# Changing a minibinder against RanBP2

The target is the RanBD1 domain of the human E3 SUMO-protein ligase RanBP2.

Target sequence: HFEPVVQMPEKVELVTGEEDEKVLYSQRVKLFRFDAEVSQWKERGLGNLKILKNEVNGKLRMLMRREQVLKVCANHWITTTMNLKPLSGSDRAWMWLASDFSDGDAKLEQLAAKFKTPELAEEFKQKFEECQRLLLD

Starting binder sequence: SLAYEIIQAMEFLMRLLKKGYPRAAKGGPKAWAEWKEAVQVAMEQLMQLIRALQRQRERERERERERQ

Predicted structure:
């Protein structure tokens, strides 16, 4: 039995694993990953970078999906040991290291997000640091 | 675990030093600057993870002593 085409029902619920999470922050960014093998920044995607809080366990994570195809391109916890550093040559980008599991198994990645304006970049930094303070409490 | 994260950071740093360095050295001033910045960030992260692990182990020892 084969059904080659299915019209999407109007009310199909998409299960993304975000159903029990509150969105604390969302901003459209261009995401980059540093390829250590060739020492080059490579574009990972364009979309909304979100900070999500799990209301059941209080954990905070960053999640980003590419806006065109919805594939996860960043997915990692926020920890108190993470640091945002300015990316040289930009007034609106932050870089950081994180154990990212967007591709399955956790792997340490050096990521950077470029914001549309310096003000938007600063807003992200403030929210990120606020989230780190919540983890210390 | 913090120990696993430390191992990952060390492996990432080793890739930068072994494989990234020859490419950065040939890539001109921008590539060189980006490589140096990546190394610095990875080293700083490694140090913070090590300090965090040390604090975690000390707090575990303190709690064990308090139970006895």
């Amino acid at each position: 039995h084969f059904e080659p085409v299915v019209q999407m029902p109007e009310k199909v619920e998409l299960v993304t694993g975000e159903e029990d999470e509150k969105v604390l922050y969302s901003q459209r960014v261009k995401l980059f990953r540093f390829d250590a093998e060739v020492s080059q920044w490579k574009e990972r995607g364009l979309g909304n970078l979100k900070i999500l809080k799990n209301e059941v366990n209080g954990k905070l994570r960053m999640l980003m999906r590419r806006e065109q195809v919805l594939k996860v391109c960043a997915n990692h916890w926020i920890t108190t040991t993470m640091n945002l550093k300015p990316l040289s040559g930009s007034d609106r980008a932050w870089m950081w290291l994180a154990s990212d599991f967007s591709d399955g198994d956790a792997k340490l990645e050096q990521l950077a997000a470029k914001f549309k304006t310096p003000e938007l970049a600063e807003e992200f930094k403030q929210k990120f640091e606020e989230c780190q303070r919540l983890l210390l409490d | 675990s913090l120990a696993y994260e430390i191992i990952q950071a060390m492996e990432f740093l080793m890739r930068l030093l072994k494989k990234g360095y020859p490419r950065a050295a040939k890539g001109g001033p921008k590539a060189w600057a980006e490589w140096k910045e990546a190394v610095q960030v990875a080293m700083e992260q490694l140090m913070q993870l090590i300090r965090a692990l040390q604090r975690q182990r000390e707090r575990e020892r303190e709690r064990e002593r308090e139970r006895q």

Every structure and every effect on binding described here comes from computation, not experiment.

## R15L

Would R15L be considered an affinity-maturing change?

Prediction: Yes, it matures affinity. In the binder's first helix, R15 only grazes target A36, E37, K107 and L108. Leucine settles against A36 and E37, and this snugger fit seems to outweigh the loss of a hydrogen bond from binder Q8 and a salt bridge from binder K19. This mutant becomes the best design so far.

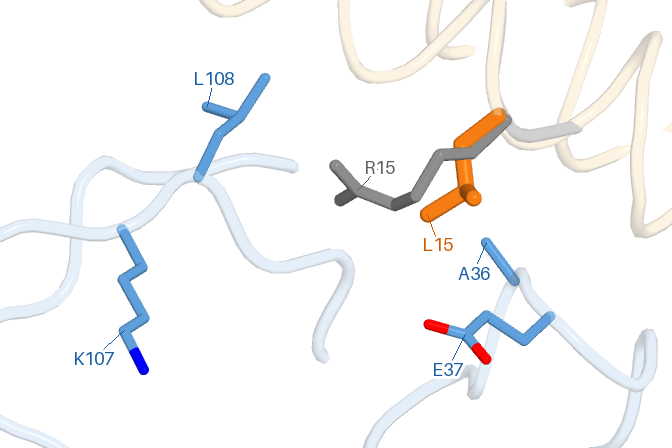
R15L beside target A36, E37, K107 and L108, with the old side chain gray, the new one orange and target residues blue. Dashes in these pictures mark polar contacts in a single prediction; a bond that most other predictions lack is treated as absent in the text.

## L16S

What is your verdict on L16S: a help, a hindrance, or neither for binding?

Prediction: A major hindrance. L16, in the first helix, rests against target F34 and A36, whereas serine scarcely reaches A36. Binder F12 and V41 also come away from target L97. A small polar side chain probably leaves this hydrophobic patch poorly covered, and leucine stays.

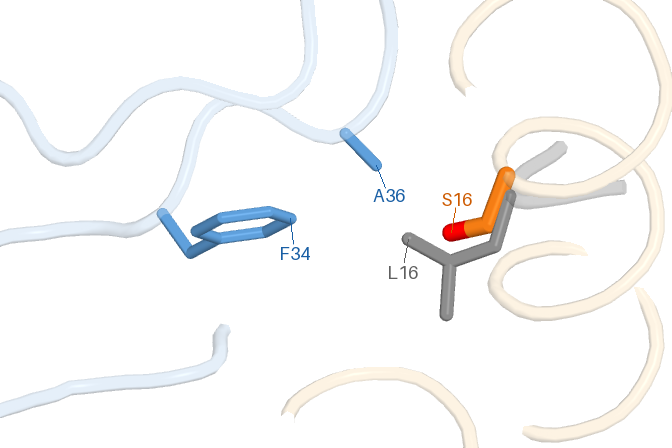
L16S beside target F34 and A36.

## A38E and A42W

If you try A38E with A42W, what outcome for binding do you anticipate?

Prediction: A steep decline. In the second helix, A38 lies against target F34 and A42 brushes target L97. The mutant cannot be placed reliably, so its contacts are unknown. Burying a charge or crowding the interface could be responsible, and neither change is kept.

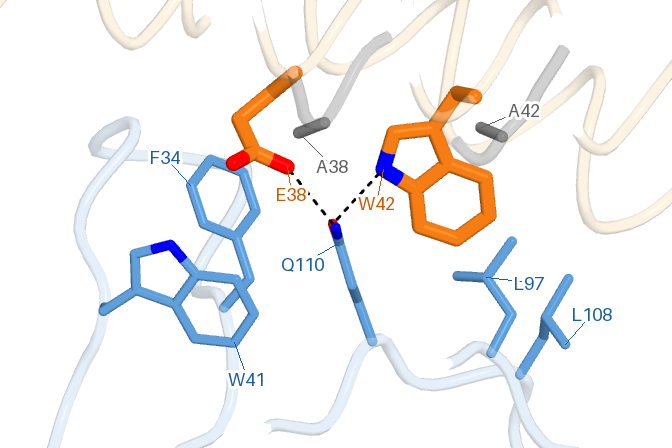
A38E and A42W with target F34, W41, L97, L108 and Q110.

## F12W, R23K and Q48R

Can you tell me whether F12W, R23K and Q48R together improve affinity?

Prediction: Yes, affinity improves. In the first helix, W12 inherits phenylalanine's contacts with target A36, L97, L108 and Q110, and K23 still meets target V38. In the second, Q48 hardly reaches target T81 and N83, but the longer arginine lies against N83 and hydrogen bonds to the backbone of T81 and M82.

Those bonds are a plausible source of the gain, although no change is tested alone. All three enter the best design so far.

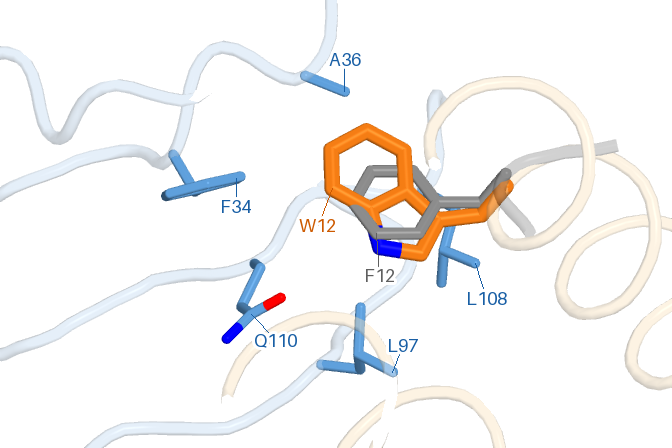
F12W among target F34, A36, L97, L108 and Q110.

## Q45S

Is binding gained or reduced with Q45S?

Prediction: Slightly reduced. From the second helix, Q45 hydrogen bonds to the backbone of target T81 and leans on target L97. Serine loses the bond and only skims L97, which suggests that a polar group needs reach to be useful here. Glutamine stays.

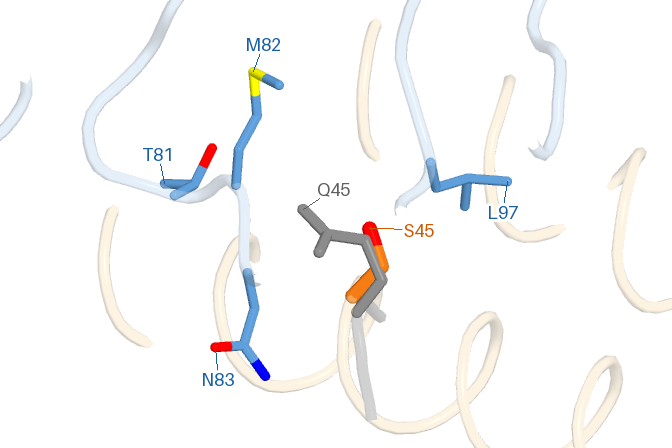
Q45S near target T81, M82, N83 and L97.

## E5T, L16W and A42R

Would E5T, L16W and A42R together mature affinity?

Prediction: No, they erode it severely. Beforehand, binder E5 is just within reach of target T81, L16 covers target F34 and A36, and A42 grazes target L97. Afterward, no dependable binding arrangement emerges. Tryptophan may be too large, or arginine unwelcome beside a hydrophobic residue, but the causes cannot be separated. The mutant is dropped.

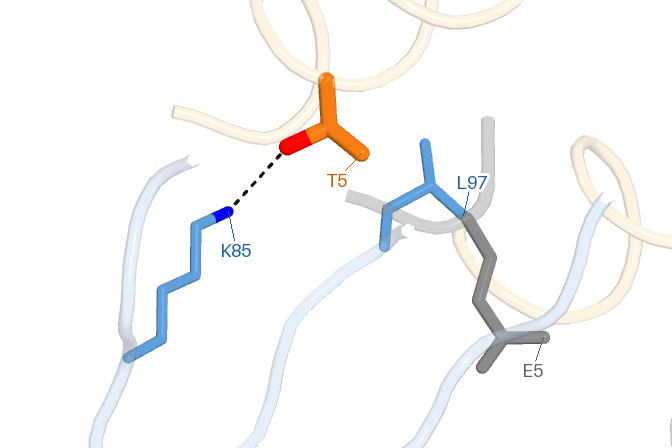
E5T with target K85 and L97, the old binder overlaid on the new pose.

## V41S

Is V41S a help, a hindrance, or neither for binding the target?

Prediction: Neither, really. V41, in the second helix, touches target K85, M95, L97 and Q110, and serine retains only K85 and M95. Meanwhile, binder W12 gains contact with target F34 and a hydrogen bond to Q110, and binder K19 forms a salt bridge with target E37. These may offset the lost packing. The best design so far keeps valine.

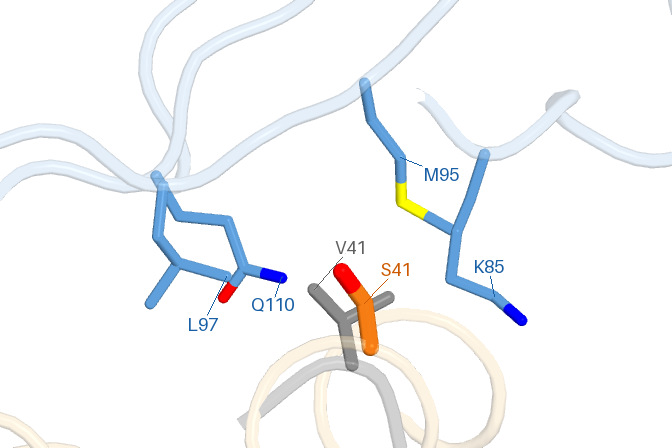
V41S beside target K85, M95, L97 and Q110.

## A24Q and V41Q

What would you expect for binding from A24Q with V41Q?

Prediction: A large decline. Q41 keeps valine's partners, adds target W96, and hydrogen bonds to target Q110 and the M95 backbone. In the first helix, A24 lightly touches target S39, while Q24 finds no lasting partner. Binder K23 also leaves target V38, and binder R48 loses its bond to target T81.

The contacts alone do not explain so large a drop. Burying a polar amide or enlarging position 24 might be costly, and neither change is kept.

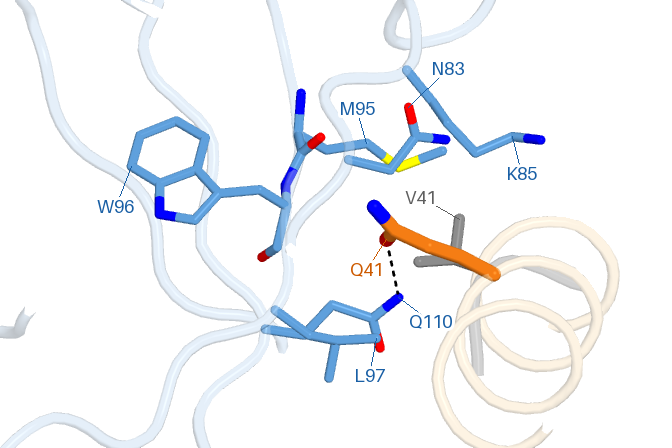
V41Q among target N83, K85, M95, W96, L97 and Q110.

## E34D and V41F

Would you say that E34D with V41F improves this binder's affinity?

Prediction: Yes, affinity improves slightly. In the second helix, E34 touches target W41, while the shorter aspartate meets target F34. Binder F41 holds valine's contacts with target K85, M95, L97 and Q110 and extends to W96. An aromatic ring plausibly covers this largely hydrophobic surface better, though either change could contribute. Both join the best design so far.

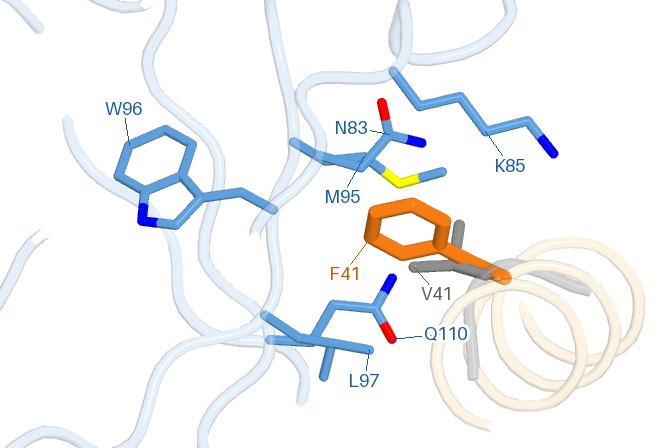
V41F among target N83, K85, M95, W96, L97 and Q110.

## R48W and L49T

Do R48W and L49T bring a gain or a reduction in binding?

Prediction: Neither; it is about unchanged. Tryptophan gives up arginine's backbone bonds to target T81 and M82 and its contact with N83, resting on T81 instead. Next door, threonine loses most of leucine's contact with T81. A new hydrogen bond from binder Q45 to target N83 may compensate, so arginine's bonds appear replaceable. The mutant is not carried forward.

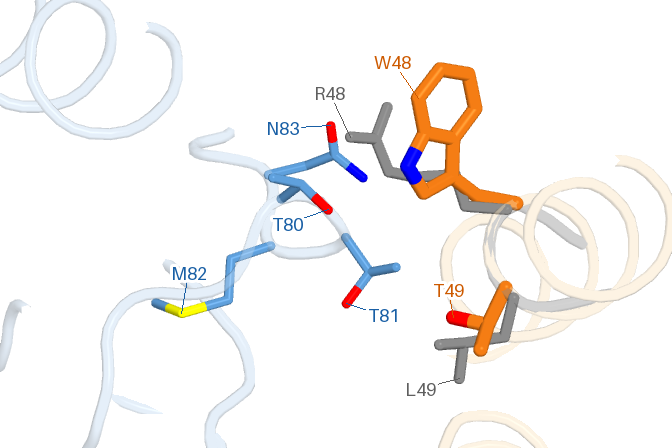
R48W and L49T beside target T80, T81, M82 and N83.

## D34F and Q45W

Would you count D34F with Q45W as affinity-maturing?

Prediction: No, the pair erodes affinity. The new phenylalanine touches target W41 as well as target F34, and W45 adds target L108 to glutamine's contacts. Elsewhere, hydrogen bonds from binder Q8 to target S99 and from binder G20 to target A36 disappear. The added bulk may shift the first helix, but neither change can be singled out. Both are discarded.

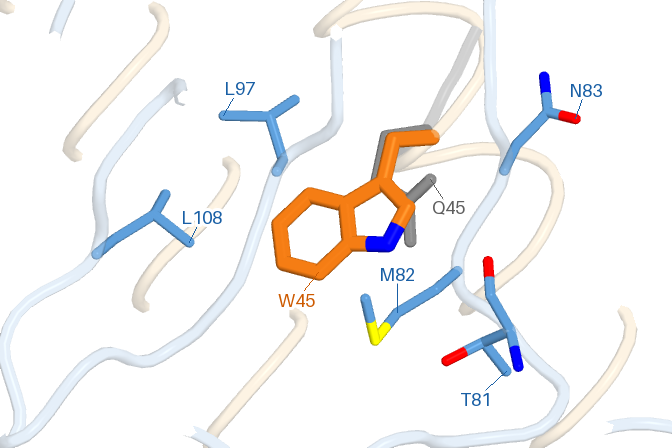
Q45W near target T81, M82, N83, L97 and L108.

## Q8M, F41V and Q45Y

How do you judge Q8M, F41V and Q45Y for binding: help, hindrance, or neither?

Prediction: Neither, really. In the first helix, M8 trades glutamine's hydrogen bond to target S99 for contact with target K107. Y45 likewise trades the bond to target T81 for contact with target L108, while V41 retains only target M95 and L97. New packing seems to balance the losses, and the best design so far stands.

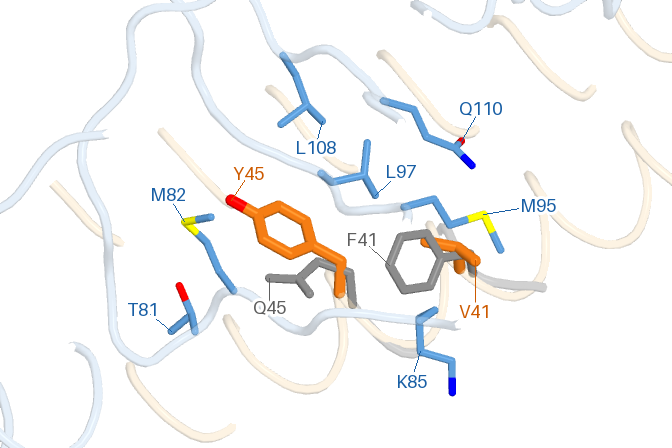
F41V and Q45Y with target T81, M82, K85, M95, L97, L108 and Q110.

## W12Y, E37Q and F41V

If you put W12Y, E37Q and F41V into the binder, what happens to binding?

Prediction: Essentially no change. Y12 still lies against target A36, L97 and L108, and hydrogen bonds to Q110. In the second helix, Q37 keeps glutamate's bond to the target S88 backbone and swaps the side-chain bond for one to the P86 backbone. V41 lets go of target W96 and L97. In this combination, the charge at binder position 37 seems dispensable. None of the changes is adopted.

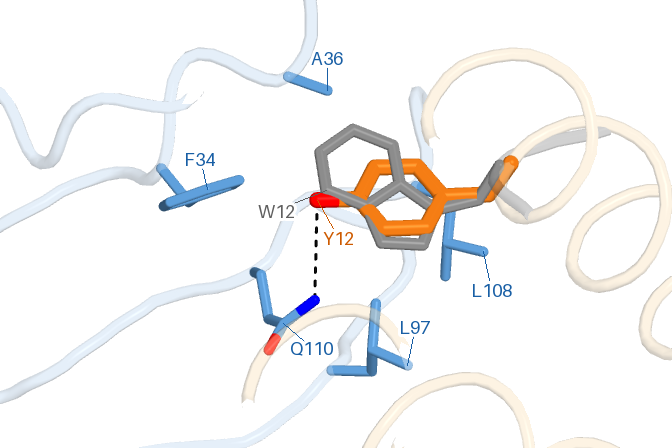
W12Y among target F34, A36, L97, L108 and Q110.

## W12F, A24I and W35V

Can you say whether W12F, A24I and W35V improve affinity for the target?

Prediction: No, affinity drops sharply. F12 loses target A36, I24 lacks alanine's light touch on target S39, and V35, in the second helix, hardly reaches the S39 that tryptophan rests against. Binder G20 also loses its backbone hydrogen bonds to target A36 and S39.

Earlier designs accommodate F12, so suspicion falls more on positions 24 and 35, without proof against either. The mutant is set aside.

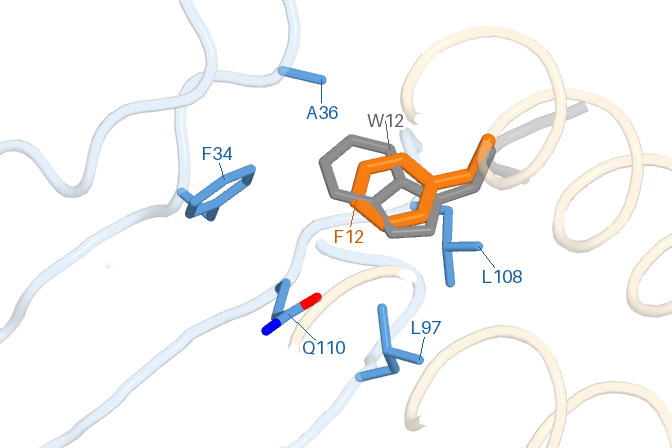
W12F among target F34, A36, L97, L108 and Q110.

## A9M and A38L

Is binding gained or reduced with A9M and A38L?

Prediction: Neither; it stays about level. In the first helix, A9 only brushes target L108, while methionine presses against L97 and L108. L38 reaches beyond target F34 to W41, M95 and Q110. However, binder Q8 loses target S99 and L108, and binder L16 leaves target A36, perhaps cancelling the benefit. Both alanines stay.

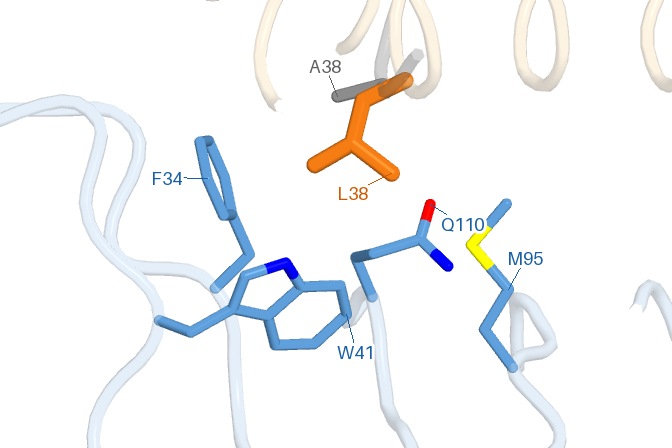
A38L beside target F34, W41, M95 and Q110.

## The resulting design

The best design overall carries F12W, R15L, R23K, E34D, V41F and Q48R. It is predicted to bind far better than the starting binder, and its interface is modelled with confidence.

Final binder sequence: SLAYEIIQAMEWLMLLLKKGYPKAAKGGPKAWADWKEAVQFAMEQLMRLIRALQRQRERERERERERQ

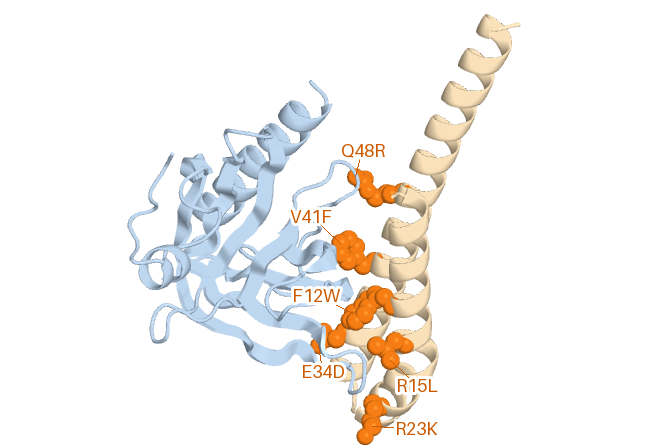
The final complex, with the target pale blue, the binder pale orange and side chains that differ from the start as orange spheres.

## What does this target want from a binder?

The predictions favor hydrophobic cover for target F34, A36, M95, L97 and L108. The first helix supplies it through an aromatic residue at 12 and leucines at 15 and 16, with both leucines supported by single changes. On the second helix, phenylalanine at 41 is at most a mild preference, since smaller residues can also serve.

Around this core, the favored design makes hydrogen bonds to the target's loops: from binder G20 to target A36 and S39, from binder E37 to target S88, and from binder Q45 and R48 to the target backbone around T81. Glutamine does slightly better than serine at 45, while positions 37 and 48 accept alternatives in combination with other changes.

The predictions argue most directly against serine at binder position 16. More tentatively, because the changes come in groups, they favor keeping alanine at 24 and 42 and tryptophan at 35. They likewise discourage glutamate at 38, tryptophan at 16, and large aromatics at 34 and 45 together. Extra contacts at one position bring no assured gain in predicted binding, especially when contacts elsewhere are lost.